User: I have a 67-residue minibinder designed against anaphase-promoting complex subunit 10.

Target: MTDRDGRREVGDDAVWSLSSAKPGNGVDQLRDTRANGSFLSEADNMDTYWQSDGVQPHLINIQFSRKTAIKEVALYLDYKLDESYTPKKIAIRSGSTMHDLKEIHVQHIAEPNGWISIPLHTEQGSEQTALRTFFLQIVILAMHQNGRDTHIRQVKIYAPRETSVLDWTVPEATTLQFAAYSCIR

Starting design: SELERAMRNYDRAMADWMQALEERKEAKREPDTRRGRRDRRRAARDYYQAQRNHQRAYAEYLRALRQ

Predicted complex (target, then binder):
Amino acid sequence: MTDRDGRREVGDDAVWSLSSAKPGNGVDQLRDTRANGSFLSEADNMDTYWQSDGVQPHLINIQFSRKTAIKEVALYLDYKLDESYTPKKIAIRSGSTMHDLKEIHVQHIAEPNGWISIPLHTEQGSEQTALRTFFLQIVILAMHQNGRDTHIRQVKIYAPRETSVLDWTVPEATTLQFAAYSCIR
Amino acid sequence: SELERAMRNYDRAMADWMQALEERKEAKREPDTRRGRRDRRRAARDYYQAQRNHQRAYAEYLRALRQ
């Protein structure tokens, strides 16, 4: 799905889980795209947020059913509103499952007031390519003012822009070929 | 062990939830008919049940890690 600025947001292709959440302030609020509860709005809803209520570090787990190319993670943070709940230091981990995650990036966050963009890519030779992963984990390592719990108002996961290529899927022709052959029995 | 059991339960709950996500995505492609709307409601219900089961399994896994 392409958002209004041309970036391809792929978070809906994943399952999202949180290490803890206050009831009513969980994944649905973190991913809420309806401003002020408007059904007709396509704008992201910055009035809602995830609020943790468990043991640090606070974790966002994002697991895709297929290996997915990711170029950017974006978080909406507002220090003026969230004060001691505002993340100060986060890590990004990547892997195939919960059990093989490796830290790929650490981000320090000053006093944010809006979107924080975290590019994710690997270098192959002299070129940068998008990270390809099954599992992405955002780790909240510290909050401002030595806070215990955290707020994040929105998270988006952006893939590289698709290039125009011949669309090839596993053809049902293979199935039809077997179906015709197996009808003898 | 308790940790190994919690890990297996987590992995099973995750697989179930991923399957429910795929079924929900399939239901979203159905036409806006009475059957299509019913299928979407069922897929959504199954998705959120799988999410709750996974959240429980994840909490148990985190507790086992701390012991």

How does the design sit on the target?

Expert: It uses two helices. The structures and binding effects described here are computed, not measured, however plausible they seem.

On the binder's first helix, M14, W17, M18 and L21 gather around target V15, which lies in a strand. M7 and Y10 rest against target H99 and M98, respectively. D11 hydrogen-bonds to target H99 and E22 to target S65, while K25 forms a salt bridge with target D13. On the second helix, Y58 and L62 meet target S19, and Y58 also hydrogen-bonds to target N61.

User: Taking that as the baseline, would you expect N53D to help the binder engage the target?

Expert: No, predicted engagement seems unaffected. Position 53, on the second helix, makes no lasting target contact as asparagine or aspartate, so the added charge has no evident partner. The baseline stays.

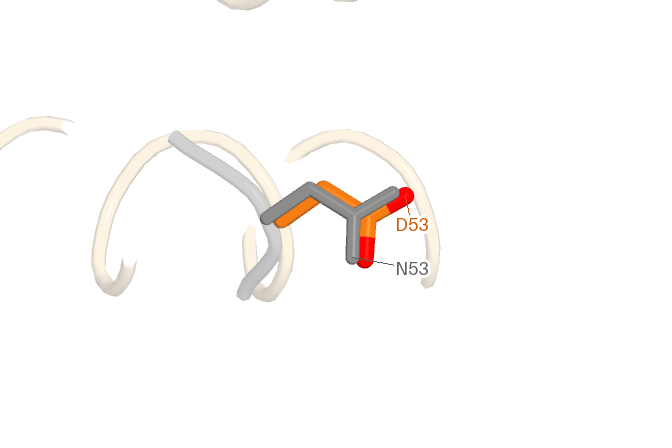
N53D, with the old side chain gray and the new one orange; target residues, blue in close-ups, are too distant to appear here. Only one of the repeated predictions is pictured each time, with dashes for its possible hydrogen bonds; the discussion ignores those that don't recur across predictions.

User: Is M18I expected to increase affinity?

Expert: Yes, a large increase is expected. Methionine lies against target V15, Q63, F64 and S65, and isoleucine keeps all but F64. A less flexible hydrophobic side chain may settle there more easily, though the contacts alone don't explain the gain. M18I enters the baseline.

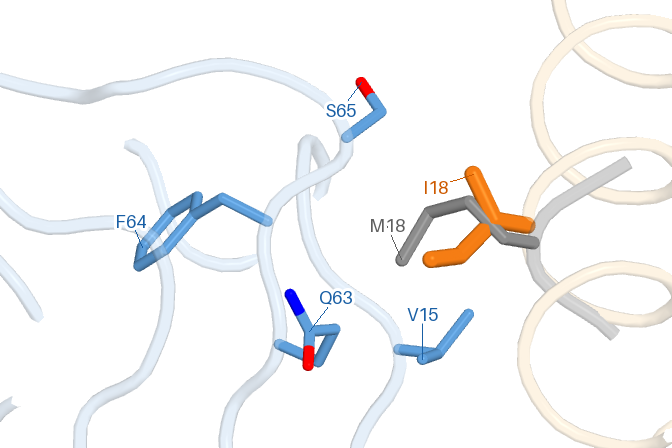
M18I beside target V15, Q63, F64 and S65.

User: Is it true that M14E/Y58F would leave binding unaffected?

Expert: No, predicted binding drops sharply. E14 hydrogen-bonds to target Q63 but leaves target V15, and binder I18 loses its contact with target Q63. F58 still touches target N61 but lacks the hydroxyl that bonded to it. A charge beside the hydrophobic cluster may be costly, but this step cannot separate the replacements. Neither is kept.

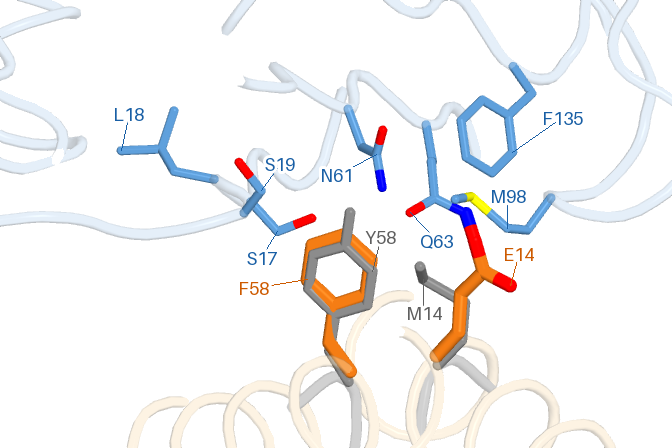
M14E/Y58F with target S17, L18, S19, N61, Q63 and M98.

User: What happens to binding if we go with L21N?

Expert: It is predicted to get much weaker. Leucine covers target A14 and V15, whereas asparagine reaches only V15. The small polar amide probably suits this nonpolar patch poorly, and L21 stays.

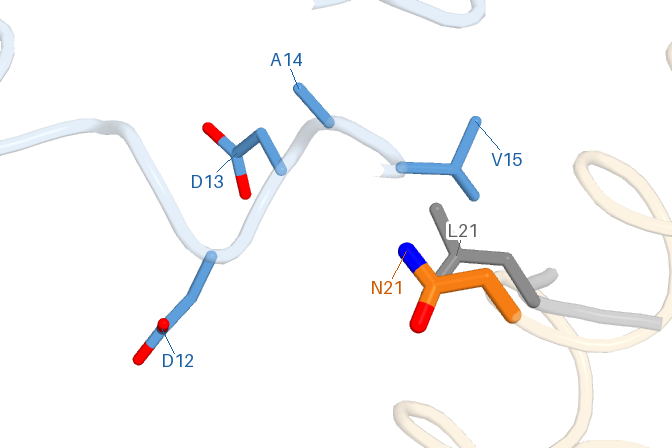
L21N near target D12, D13, A14 and V15.

User: Would you expect E22G/L62H to help?

Expert: No, it is predicted to hinder engagement severely. G22 loses the hydrogen bond to target S65, and H62 gives up target S19, only grazing target L59. Glycine can also loosen a helix. Either replacement could be responsible, and both are dropped.

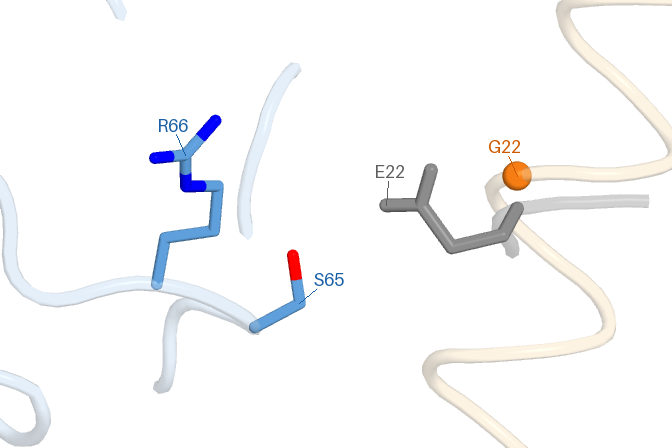
E22G with target S65 and R66.

User: Is Y61P expected to increase affinity?

Expert: No, a large decrease is expected. Y61 only brushes target M98 and H99, yet with proline the binder cannot be placed reliably. Proline lacks the backbone NH that a helix needs, so damage to the second helix is a likely cause. Y61 remains.

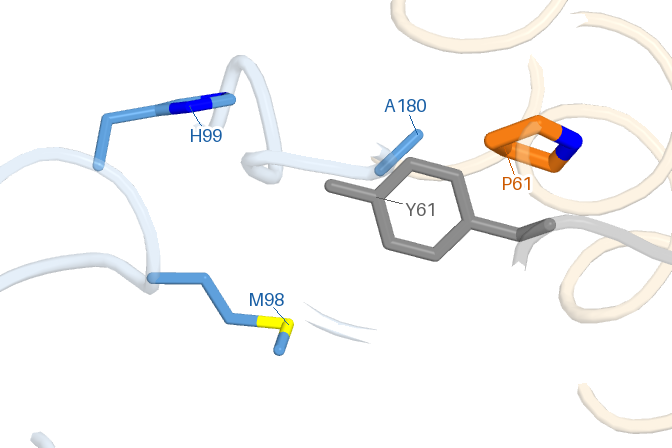
Y61P with target M98, H99 and A180.

User: Is it true that E22H would leave binding unaffected?

Expert: No, modelled binding falls steeply. Glutamate rests against target S65 and hydrogen-bonds to it, while histidine finds no stable partner. That suggests the interaction matters in this baseline, which keeps E22.

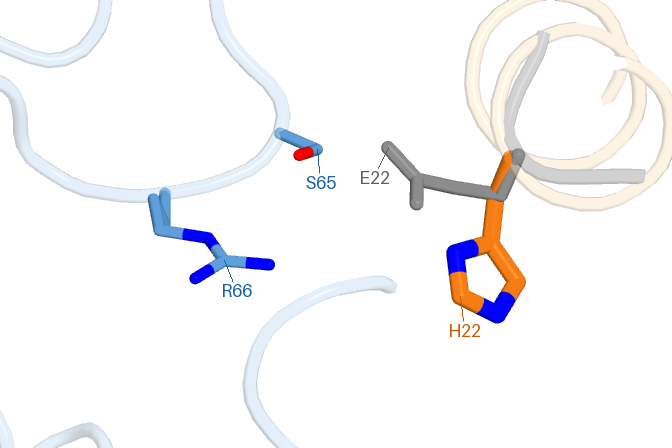
E22H beside target S65 and R66.

User: What happens if we go with L21Y/Y61H?

Expert: Predicted binding gets far weaker. In the baseline, L21 sits on target A14 and V15, and Y61 skims target M98 and H99. The variant has no dependable placement, so its contacts cannot be read. Tyrosine may be too bulky at position 21, but H61 could also contribute. Both are discarded.

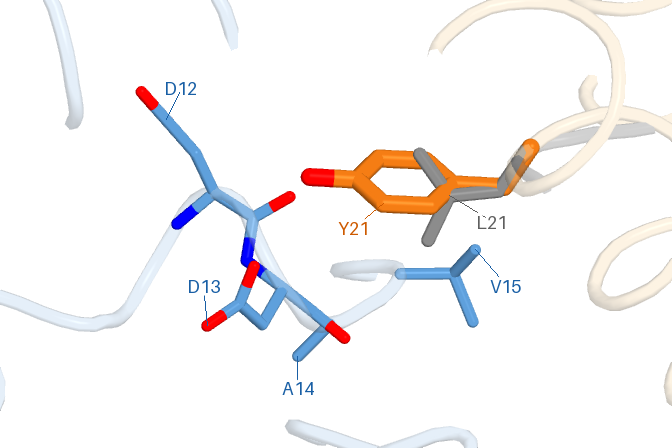
L21Y, laid onto the baseline's pose, near target D12, D13, A14 and V15.

User: Would you expect Y58D to help the binder engage?

Expert: No, it is expected to hinder engagement greatly. Tyrosine spans target L18, S19 and M98 and bonds to target N61; aspartate hardly reaches target M98. Binder M14 and L62 also lose their contacts with target V15 and S19, respectively. A short, charged side chain probably suits this partly nonpolar surface badly, and it is not kept.

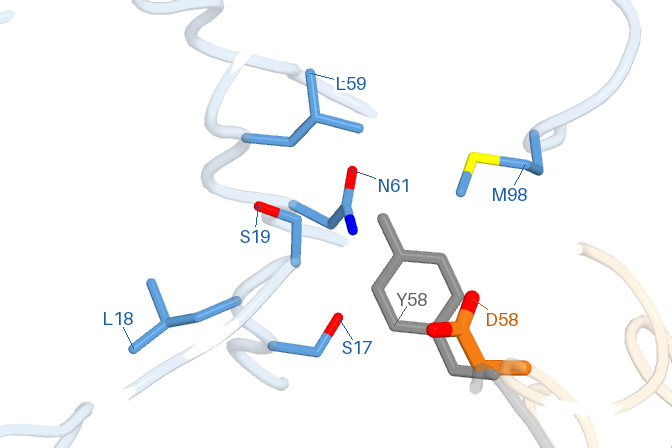
Y58D among target S17, L18, S19, L59, N61 and M98.

User: Is Q19M expected to raise affinity?

Expert: No, essentially no change is expected. Although position 19 adjoins I18 on the binder's first helix, neither glutamine nor methionine holds a target contact there. The baseline stays.

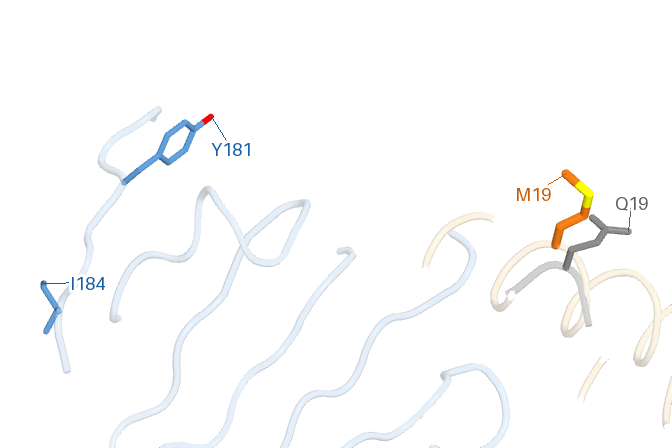
Q19M with target Y181 and I184.

User: Is it true that Y61F would leave binding unaffected?

Expert: No, computed binding drops. Removing the hydroxyl turns a light touch on target M98 and H99 into packing against H99. Those contacts don't explain the loss. The baseline keeps Y61.

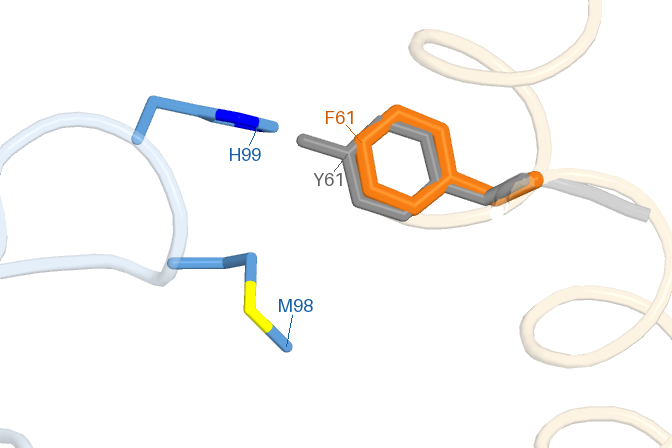
Y61F beside target M98 and H99.

User: What happens to binding with W17H/I18L?

Expert: It improves in the prediction. H17 keeps tryptophan's contact with target V15 but gives up target W16 and S17. Binder L18 holds target V15 and S65, without isoleucine's contact with Q63. On the second helix, Q51 gains a hydrogen bond to target D28, and H54 settles against target V15 and S17. Meanwhile, binder D11 and E22 lose their hydrogen bonds, and M14 leaves target V15.

The smaller ring at 17 may let the second helix approach, but neither replacement can be credited alone. Both enter the baseline.

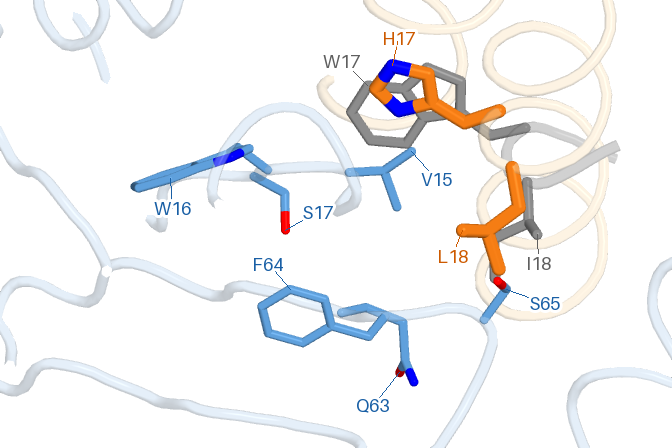
W17H/I18L with target V15, W16, S17, Q63, F64 and S65.

User: Would you expect A15F/H17R to help?

Expert: No, predicted engagement suffers badly. Binder position 15 holds no contact before or after. R17 keeps target V15 and adds a hydrogen bond to the backbone of target W16, but the binder shifts. Although Y10 gains a bond to target Q63, L21 and H54 leave target V15, and Q51 loses target D28. Those losses plausibly outweigh the new bonds, and neither replacement is kept.

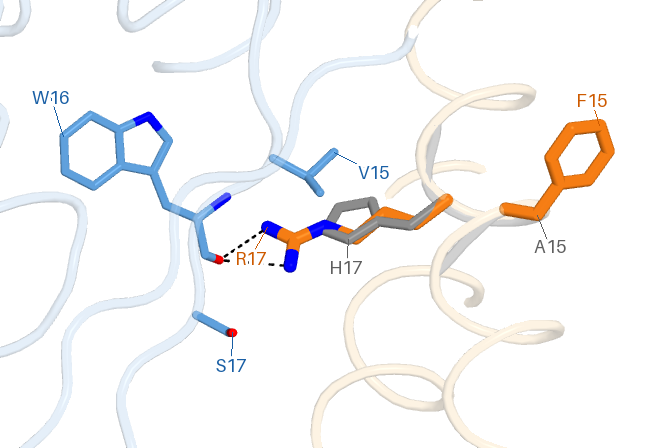
A15F/H17R, with the old binder laid onto the new pose, near target V15, W16 and S17.

User: Is L18N/Y58N expected to increase affinity?

Expert: No, little change is expected. Binder N18 keeps target V15 but loses S65, and N58 retains only target S19 from tyrosine's broad footprint. The binder moves, and H17 and L21 lose some packing, while Y10 and D11 gain hydrogen bonds to target N61 and H99, respectively. Those bonds may compensate. The baseline is unchanged.

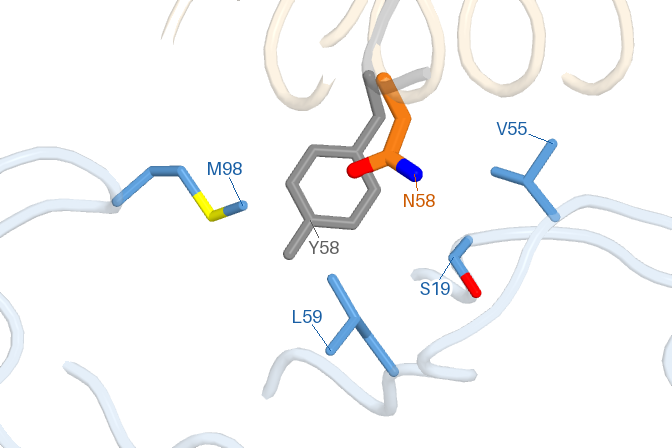
Y58N, with the old binder laid onto the new pose, near target S19, V55, L59 and M98.

User: Is it true that E22A would leave binding unaffected?

Expert: Yes, modelled binding is essentially unaffected. In this baseline E22 no longer bonds to target S65, and alanine makes no contact either, which may be why glutamate is now dispensable. Binder K25 gains a hydrogen bond to the backbone of target D12, without evident benefit. E22 stays.

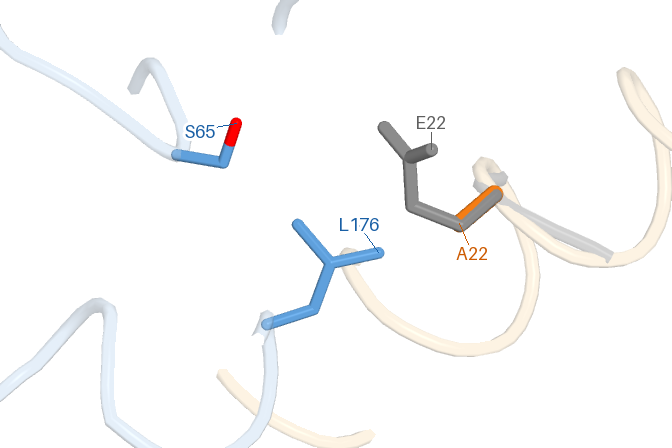
E22A with target S65 and L176.

User: What happens if we go with Y61M?

Expert: Predicted binding is roughly unchanged. Tyrosine now rests on target M98, and methionine does the same, so a flexible nonpolar side chain seems able to stand in for the ring. The baseline retains Y61.

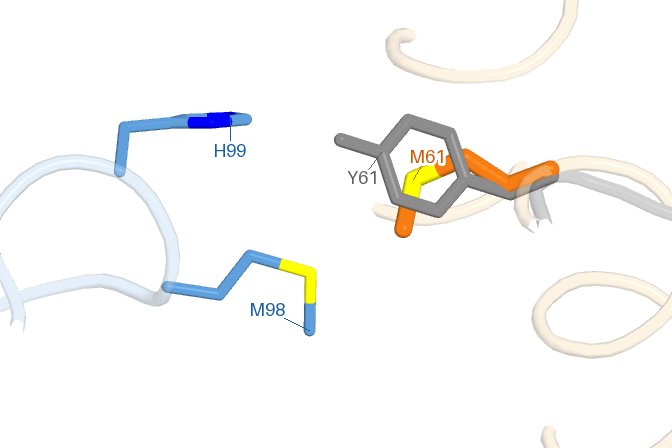
Y61M beside target M98 and H99.

User: Would you expect M14L/L21H to help?

Expert: No, computed engagement stays about level. L14 touches target Q63 as methionine does. H21 keeps target D13 and V15, loses A14 and bonds to the backbone of target D12. Binder Y10 gains a bond to target Q63, while Q51, H54 and Q55 lose target D28, V15 and L18, respectively. Gains and losses may cancel, and the pair is not carried forward.

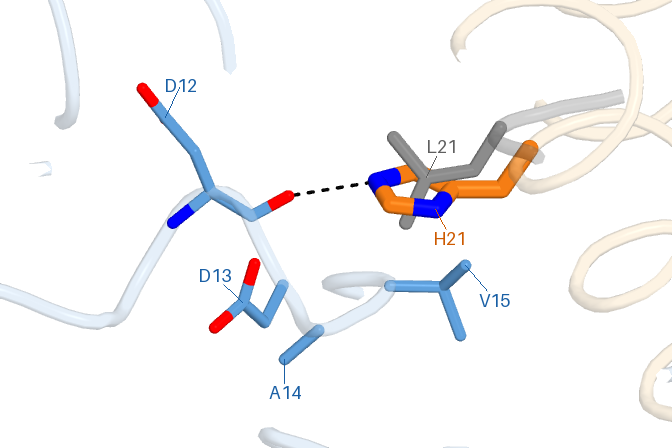
L21H near target D12, D13, A14 and V15.

User: Is Q51R/Y58F expected to increase affinity?

Expert: Yes, an increase is expected. Q51 touches target V27 and hydrogen-bonds to target D28, whereas positively charged R51 forms a salt bridge with that aspartate. F58 loses the bond to target N61, but keeps tyrosine's packing and adds target S17 and L59. Binder Y10 now bonds to target N61 and Q63, perhaps making up for the missing hydroxyl, though H54 and Q55 lose packing against target V15 and L18, respectively. Either replacement may drive the gain, and both join the baseline.

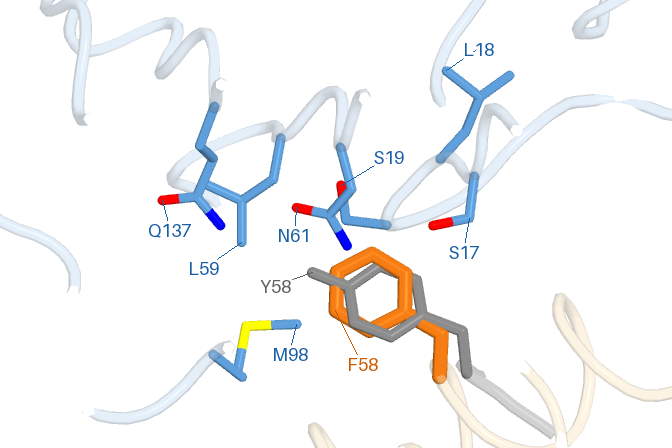
Y58F among target S17, L18, S19, L59, N61 and M98.

User: Which design comes out best overall?

Expert: This baseline, which differs from the start by W17H/M18L/Q51R/Y58F. It is predicted to bind far better than the starting design, with a confidently modelled interface.

Final design: SELERAMRNYDRAMADHLQALEERKEAKREPDTRRGRRDRRRAARDYYQARRNHQRAFAEYLRALRQ

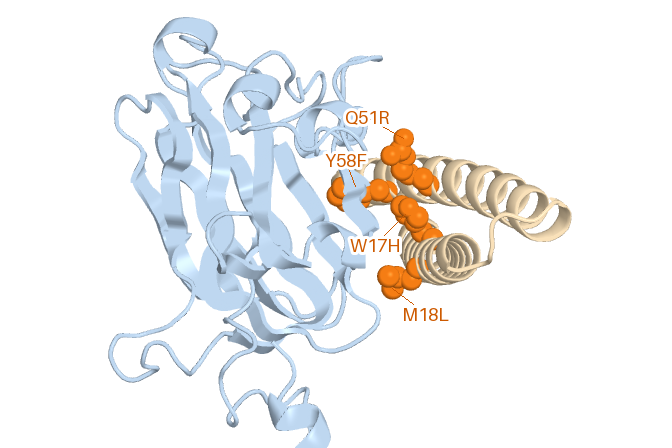
The final complex, with the target pale blue, the binder pale orange and the side chains that differ from the start as orange spheres.

User: What does this target want from a binder?

Expert: The predictions favor covering target V15 with the first helix, using leucines at binder positions 18 and 21, with histidine at 17 accompanying L18. On the second helix, they favor an aromatic ring at 58, spread across target S17, L18, S19, L59, N61 and M98. Around these patches, binder K25 and R51 pair with target D13 and D28, and Y10 supplies hydrogen bonds to target N61 and Q63. Tyrosine or methionine serves at binder position 61, while the replacements at 19 and 53 make little difference.

They disfavor aspartate at 58, asparagine at 21, and proline or phenylalanine at 61. Glutamate at 14, arginine at 17, tyrosine at 21 and histidine at 62 are suspect, but appear only in paired replacements. Context also counts: replacing binder E22 looks costly while it bonds to target S65, yet alanine is tolerated once that bond is gone.